Mutating a minibinder against a DUF3016 domain-containing protein

The target is a DUF3016 domain-containing protein from the Telluria group.

Target sequence: MNKLILQAAMALAFTAASGYACAGATVTYVNPDKMTDVPRFNSELESMEALFREHVDKLAAKLPAGQELKVEFLDIDLAGDVFPRVPVQDVRIMRGRADWPRIHLRYSVEQDGKVLRSGERRLADAAYLMGYNHYNNELYGHEKQMLDDWFRKDVLAAR

Starting binder: PSLFERLKALIRLLRRRGSRLSRLKIIVFELPHGVHLRIEIGDDIYIDEDDIDEMVELMRELGFSEEDIQSFIEIFRFIIRQQ

In silico complex, binder last:
């Protein structure tokens, strides 16, 4: 690959991304249709992806100006178990036993083309029905809380 | 009334009647592609077939279709088996 071509392409992408650096994060999903426990139908899976992206964007807005959060979701195991074969679109039963949410992700915090910090994490909350949940009545609230805890511990506190 | 509105009414009515089903955390979401339901059981909540029978009576009063009623019977029977 030609160095000039790569640098010009990255400069254009970087300029567009830098102009939006205060607005959110870069979120990607690796083979989302093959994840451990995600919505089965494409429209519902796309809805989940949009809501997770929205939440990560809100978290990223808490970073100092000029810092970018990049998140790769490698696997998602949603809280509870799906109850299949019902006319209601999506029913999940949450027992708090062997059904806790799990997320496998990679992340980096970058500024001016430099990686400030990065990691790969396997998040889990075996006690997800107990204790504090800021998103207690929201769709994917348990997963949102888990992402908040990860962001606080690994993204903010490592400064 | 929509399925979402009927479900909200059912949850409120179960709570007013002191049904053991109201001890379950039941959350209903209306999304563009349909209604989503989340049921958190917890450790110390016990329900049985009498609770299901009461729910079915209320669902009929609220105008749920027989198809939806049967689906909810199946959901709560599954919950009973998880106890």
């Amino acid at each position: 690959m030609n160095k000039l071509i790569l640098q010009a392409a990255m400069a254009l992408a970087f300029t567009a991304a830098s102009g939006y650096a205060c607005a959110g994060a870069t979120v990607t999903y690796v083979n989302p249709d093959k994840m451990t426990d995600v919505p089965r139908f494409n429209s519902e899976l796309e809805s989940m992806e949009a809501l997770f992206r929205e939440h990560v964007d809100k978290l990223a807005a808490k970073l100092p100006a000029g810092q970018e959060l990049k998140v790769e979701f490698l696997d998602i195991d949603l809280a509870g178990d799906v109850f299949p074969r019902v006319p209601v679109q999506d029913v999940r039963i949450m027992r708090g036993r062997a059904d806790w949410p799990r997320i496998h992700l990679r992340y980096s915090v970058e500024q001016d083309g430099k990686v400030l910090r990065s990691g790969e994490r396997r998040l889990a909350d075996a006690a997800y029905l107990m204790g504090y949940n800021h998103y207690n009545n929201e769709l994917y609230g348990h997963e949102k809380q888990m992402l908040d805890d990860w962001f606080r511990k690994d993204v903010l506190a490592a400064r | 009334p929509s399925l979402f509105e009927r479900l909200k009414a059912l949850i409120r009515l179960l709570r007013r009647r002191g049904s053991r089903l109201s001890r379950l955390k039941i959350i209903v979401f209306e999304l563009p592609h349909g209604v989503h339901l989340r049921i958190e059981i917890g450790d110390d909540i016990y329900i049985d077939e009498d609770d299901i029978d009461e729910m079915v009576e209320l669902m009929r009063e609220l105008g749920f279709s027989e198809e939806d009623i049967q689906s909810f019977i199946e959901i709560f029977r599954f919950i009973i088996r998880q106890q």

All structures and effects described here are computed predictions, not measurements.

The first trial makes L31Y+I41M in the starting binder, which serves as the parent until a variant improves on it. L31, in the binder's first strand, rests on the target's L139; the loop residue I41 touches the target's I93 and R95 and pairs backbones with its M94. There is reason to expect that binding becomes neither stronger nor weaker, so the parent stays. Y31 trades the L139 contact for a hydrogen bond to the target's E44, perhaps an even exchange, while M41 preserves the isoleucine's contacts.

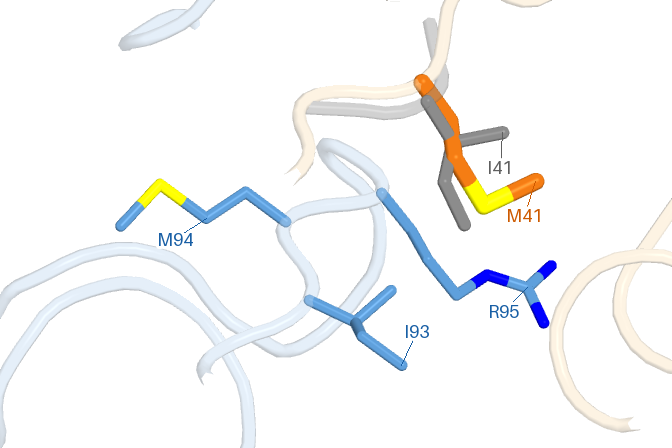
I41M beside the target's I93, M94 and R95, with the old side chain gray, the new one orange and target residues blue. The close-ups each come from a single predicted structure, whose polar contacts are dashed; the text counts only contacts that most of the models share.

Trial 2 makes R38A+E40L in the binder's second strand. R38 forms a salt bridge with the target's D90 and lies against its R92 and M94; E40 touches the target's M94 and L129 and hydrogen-bonds to its H142. Due to these mutations, the predicted interaction is severely undermined. Alanine scarcely reaches the target, and leucine keeps the packing but cannot make the hydrogen bond. The lost polar pairings are a likely cause.

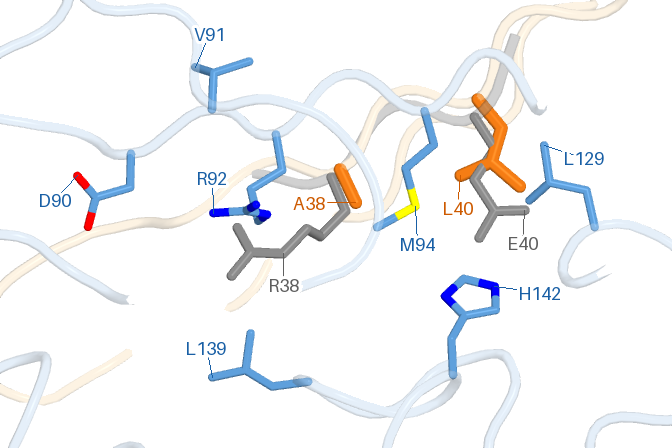
R38A+E40L near the target's D90, R92, M94, L129 and H142.

Trial 3 makes L31N+V35N, replacing the leucine that rests on the target's L139 and a second-strand valine that only grazes its Q89 and D90. The variant is expected to fall short of the parent. N31 nearly loses touch with L139, and N35 adds no firm contact. A short polar amide is probably a poor partner for the target's leucine.

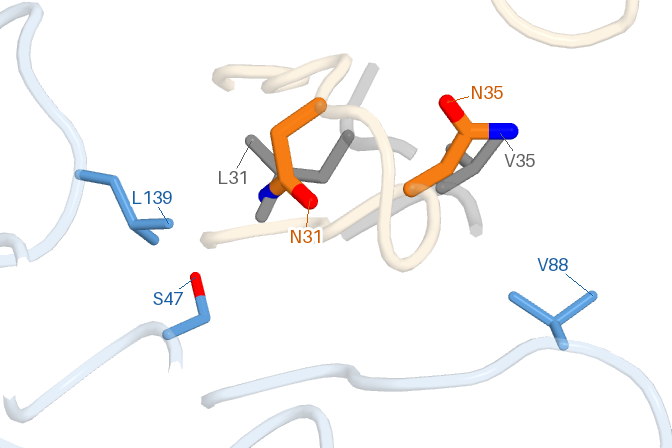
L31N+V35N near the target's S47, V88 and L139.

Trial 4 makes V35Y+S71E. V35 sits lightly by the target's Q89 and D90, and S71, in the binder's third helix, touches the target's V86. The pair sharply lowers predicted affinity. No reliable bound arrangement emerges, so contacts cannot explain the result. A bulky ring at the strand pairing or a charge beside a nonpolar loop residue could be responsible.

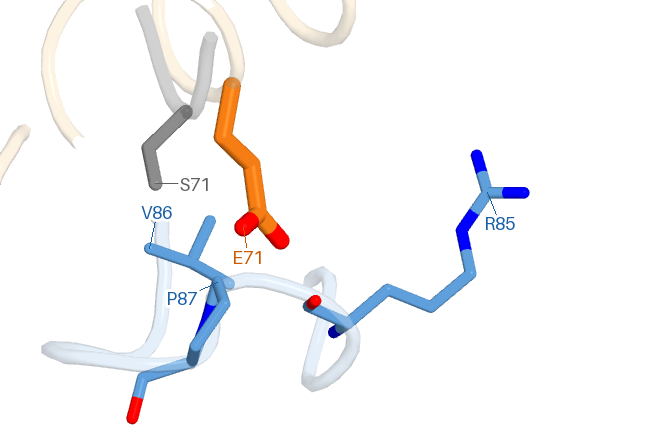
S71E beside the target's R85, V86 and P87.

Trial 5 makes F29V+R38K. F29, in the first strand, spreads over the target's N137, E138 and L139, while R38 pairs with the target's D90. The change is predicted to hurt binding. V29 reaches only L139. K38 still touches the target's M94, but hydrogen-bonds to the backbone of its E138 and gives up the salt bridge. Keeping the positive charge thus need not keep the pairing, and the smaller surface at position 29 may add to the cost.

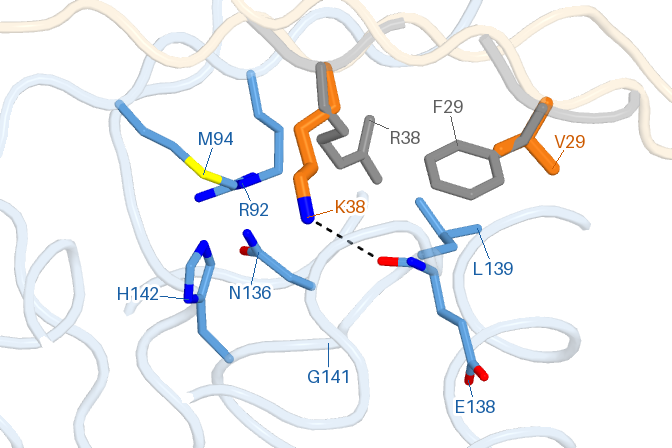
F29V+R38K near the target's R92, M94, E138 and L139.

Trial 6 makes R38F+E40H, replacing the binder's partners for the target's D90 and H142. Following these mutations, the target should be bound less well than by the parent, according to the prediction. F38 lies against the target's R92, M94 and L139, and H40 against its M94 and L129, but both polar pairings are gone. The rings may recover some packing, since the decline is smaller than with R38A+E40L, yet apparently not enough.

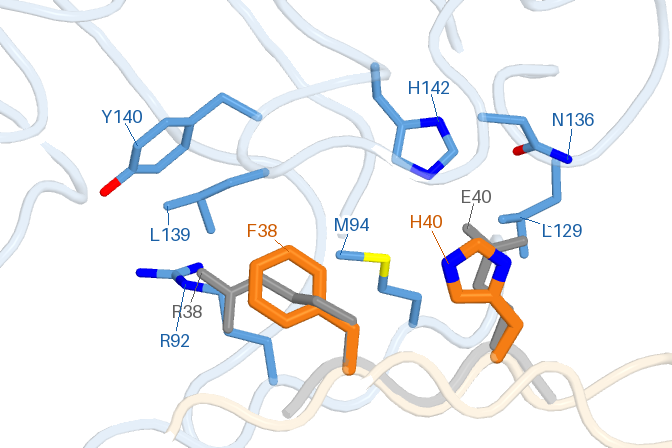
R38F+E40H near the target's R92, M94, L129, L139 and H142.

Trial 7 makes I27K+L31M in the first strand. I27 only brushes the target's N136 and N137, and L31 rests on its L139. There is reason to expect stronger binding, and the variant becomes the parent. K27 lies along the target's N136 and hydrogen-bonds to its side chain and backbone, taking over from the binder's K25. M31 retains the L139 contact. Lysine plausibly suits this polar loop better than isoleucine, though neither mutation is tested alone.

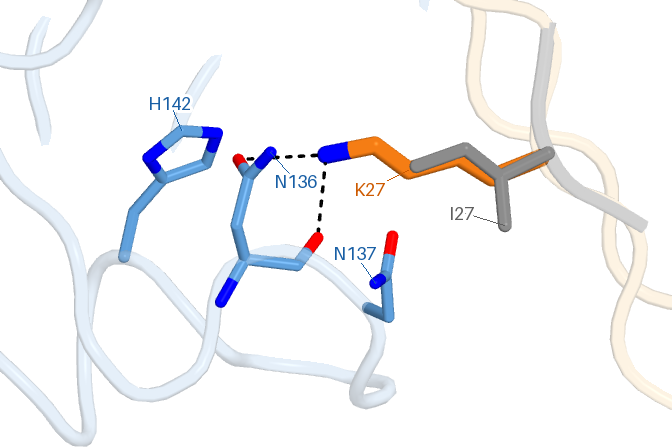
I27K beside the target's N136, N137 and H142.

Trial 8 makes V35A+E40Q. In the new parent, V35 pairs backbones with the target's Q89 and D90, and E40 still hydrogen-bonds to its H142. The modelled interaction is badly undermined, and the binder has no dependable placement from which to read contacts. Alanine favors strands less than valine does, and glutamine removes a charge, so either may contribute.

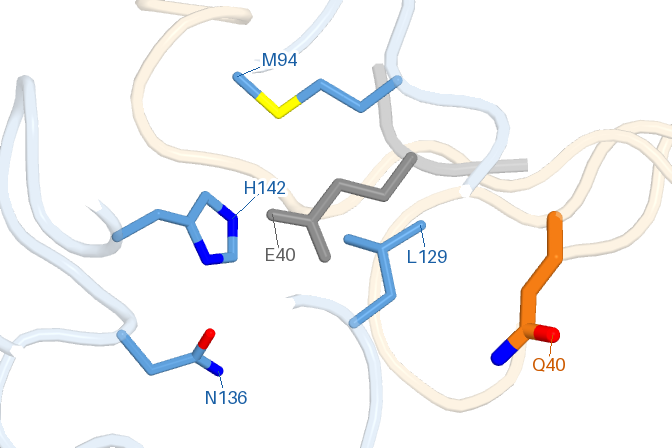
E40Q, laid onto the parent's pose, near the target's M94, L129 and H142.

Trial 9 makes F29Q+I41W. F29 covers the target's N137 to L139, while I41 touches the target's R95 and pairs backbones with its M94. The variant is expected to fall far short of the parent. Q29, like valine before it, reaches only L139. W41 keeps its contacts and adds the target's I93, but the binder's I79 loses that residue, and its H36 loses a hydrogen bond to the target's D90. Both the missing phenyl ring and crowding by tryptophan are plausible causes.

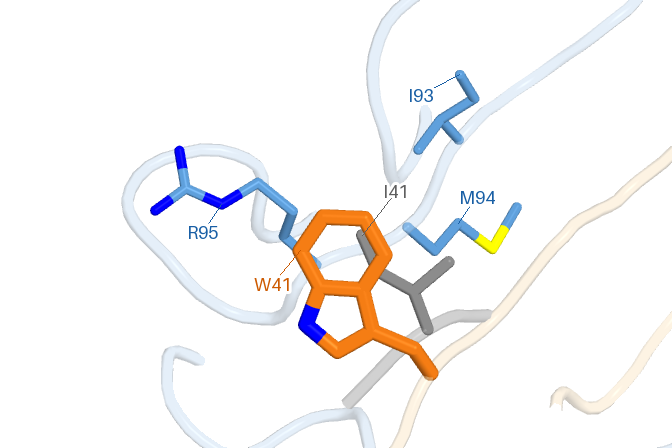
I41W beside the target's I93, M94 and R95.

Trial 10 makes V35I+L37I in the second strand. V35 pairs backbones with the target's Q89 and D90; L37 does so with its D90 and R92 and touches its V91. Together the mutations raise predicted affinity, and both pass into the next parent. I37 keeps the leucine's contacts, I35 pairs only with D90, and the binder's E74 gains a salt bridge to the target's R85. These small shifts do not clearly explain the gain, although isoleucine's branched side chain may stabilize the strand.

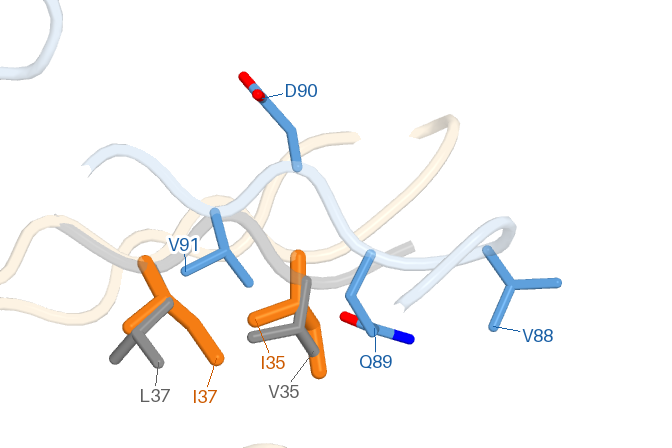
V35I+L37I along the target's V88, Q89, D90 and V91.

Trial 11 makes I75S+F78L in the third helix. I75 packs against the target's F83 and V91, and F78 against its F83 and I93. The change hurts predicted binding. S75 hardly reaches the target, L78 touches only F83, and the E74 salt bridge disappears. This nonpolar patch probably needs large hydrophobic side chains to cover it.

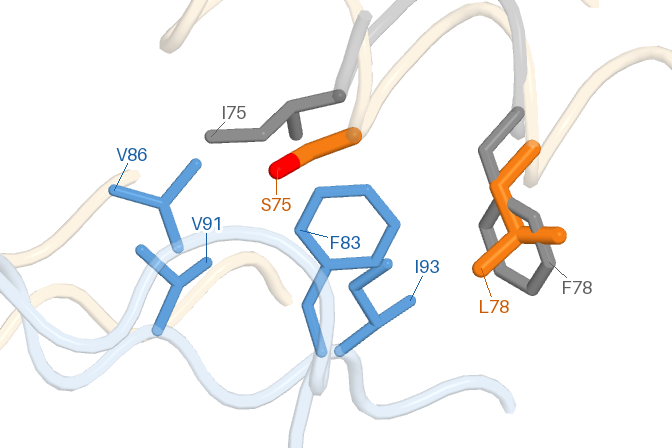
I75S+F78L facing the target's F83, V86, V91 and I93.

Trial 12 makes S71Y+Q82N in the same helix. In this parent, S71 only grazes the target's V86, and Q82 its R95. The target is predicted to be bound about as well as by the parent, which stays. Y71 reaches the target's F83, V88 and V91, while N82 remains marginal. The binder's I41 shifts from the target's I93 to its R95, so rearrangement may offset the added packing.

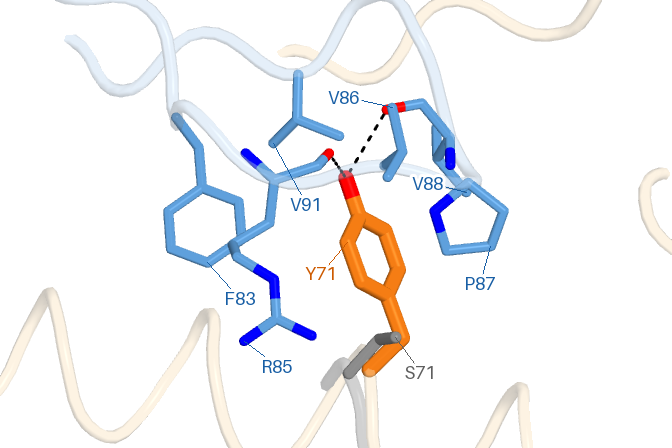
S71Y near the target's F83, V86, V88 and V91.

Trial 13 makes F78Y+Q82N, changing the ring that lies on the target's F83 and I93 and the glutamine near its R95. Binding is expected to be about as strong as before, and neither mutation is kept. Y78 preserves the ring's contacts, and N82 makes a backbone hydrogen bond to R95. Both are conservative substitutions, which may explain the small difference.

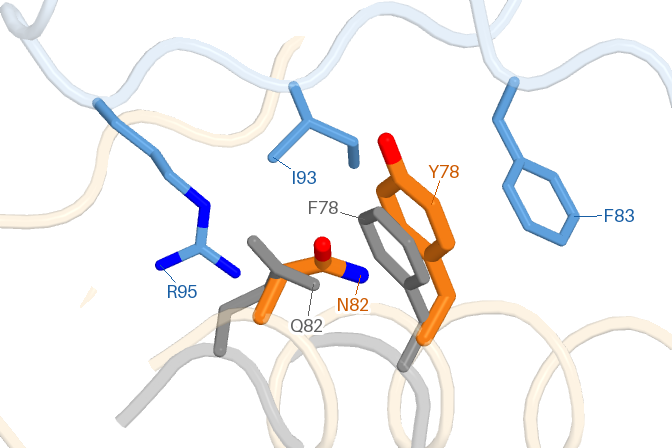
F78Y+Q82N beside the target's F83, I93 and R95.

Trial 14 makes E30D+S71Y. E30, in the first strand, has no lasting contact with the target, and S71 just brushes the target's V86. The modelled interaction is essentially undisturbed, and the parent is retained. D30 also stays out of contact, while Y71 lies against the target's F83 and V91. The binder's I41 again leaves the target's I93 for its R95, suggesting that tyrosine fits here without a net benefit.

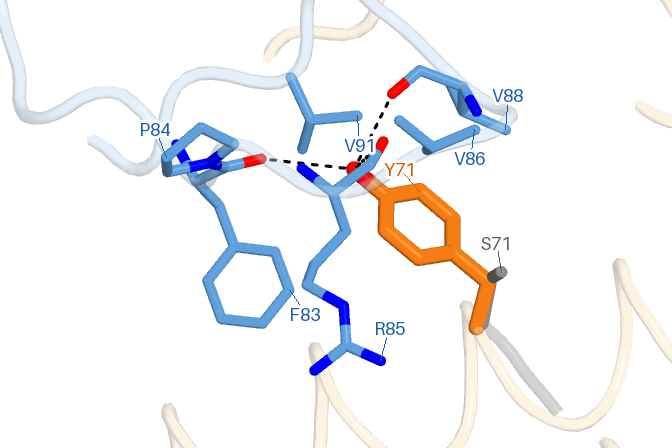
S71Y near the target's F83, V86 and V91.

Trial 15 makes H33S+F78Y. H33, in the loop between the binder's first and second strands, touches the target's S43, and F78 lies on the target's F83 and I93. The variant is expected to surpass the parent, and both mutations are kept. S33 makes only slight contact and Y78 preserves the ring's packing. The binder's M31 now reaches the target's L51 and its H36 the target's Q89, although the E74 salt bridge is lost. A smaller loop residue may let its neighbors settle closer. The neutral result for F78Y+Q82N points toward H33S without isolating it.

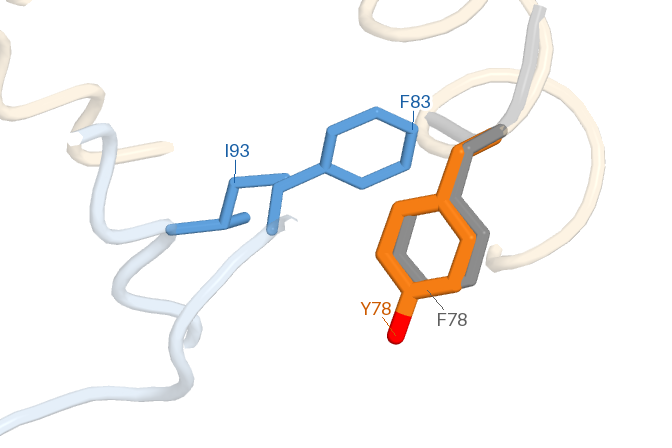
F78Y against the target's F83 and I93.

The best design carries I27K+L31M+H33S+V35I+L37I+F78Y. It is predicted to bind far better than the starting binder, with a confidently modelled interface.

Final binder: PSLFERLKALIRLLRRRGSRLSRLKIKVFEMPSGIHIRIEIGDDIYIDEDDIDEMVELMRELGFSEEDIQSFIEIFRYIIRQQ

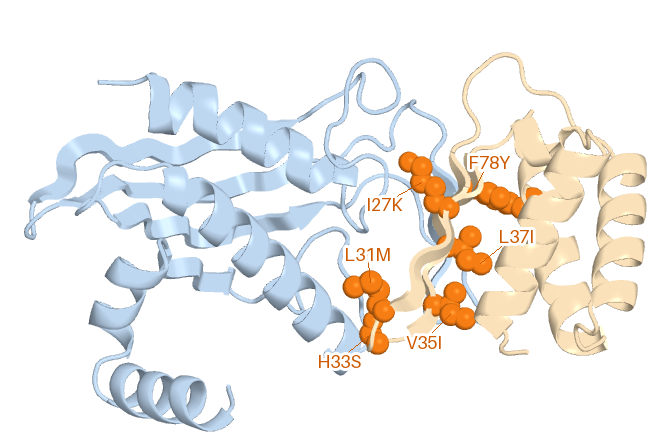
The final complex, with the target pale blue, the binder pale orange and side chains that differ from the start shown as orange spheres.

The predictions favor a binder whose positions 35 to 41 pair backbones with the target's Q89 to M94, with isoleucine at 35 and 37. On that strand they favor arginine at 38 for the target's D90 and glutamate at 40 for its H142. Every variant replacing either fares worse, though always with a second mutation present.

On one flank, the predictions favor lysine at binder position 27 for the target's N136, phenylalanine at 29 across its N137 to L139, and methionine at 31 against its L51 and L139, followed by a small serine at 33. On the other, they favor hydrophobic cover for the target's F83, V91 and I93, supplied by the binder's I41, I75, I79 and an aromatic ring at 78.

Changes to avoid, on this paired evidence, are smaller side chains at binder positions 29, 75 and 78, asparagine at 31, and alanine, asparagine or tyrosine at 35. Tryptophan at 41 and glutamate at 71 are also suspect, while tyrosine at 71 adds contact without improving predicted binding.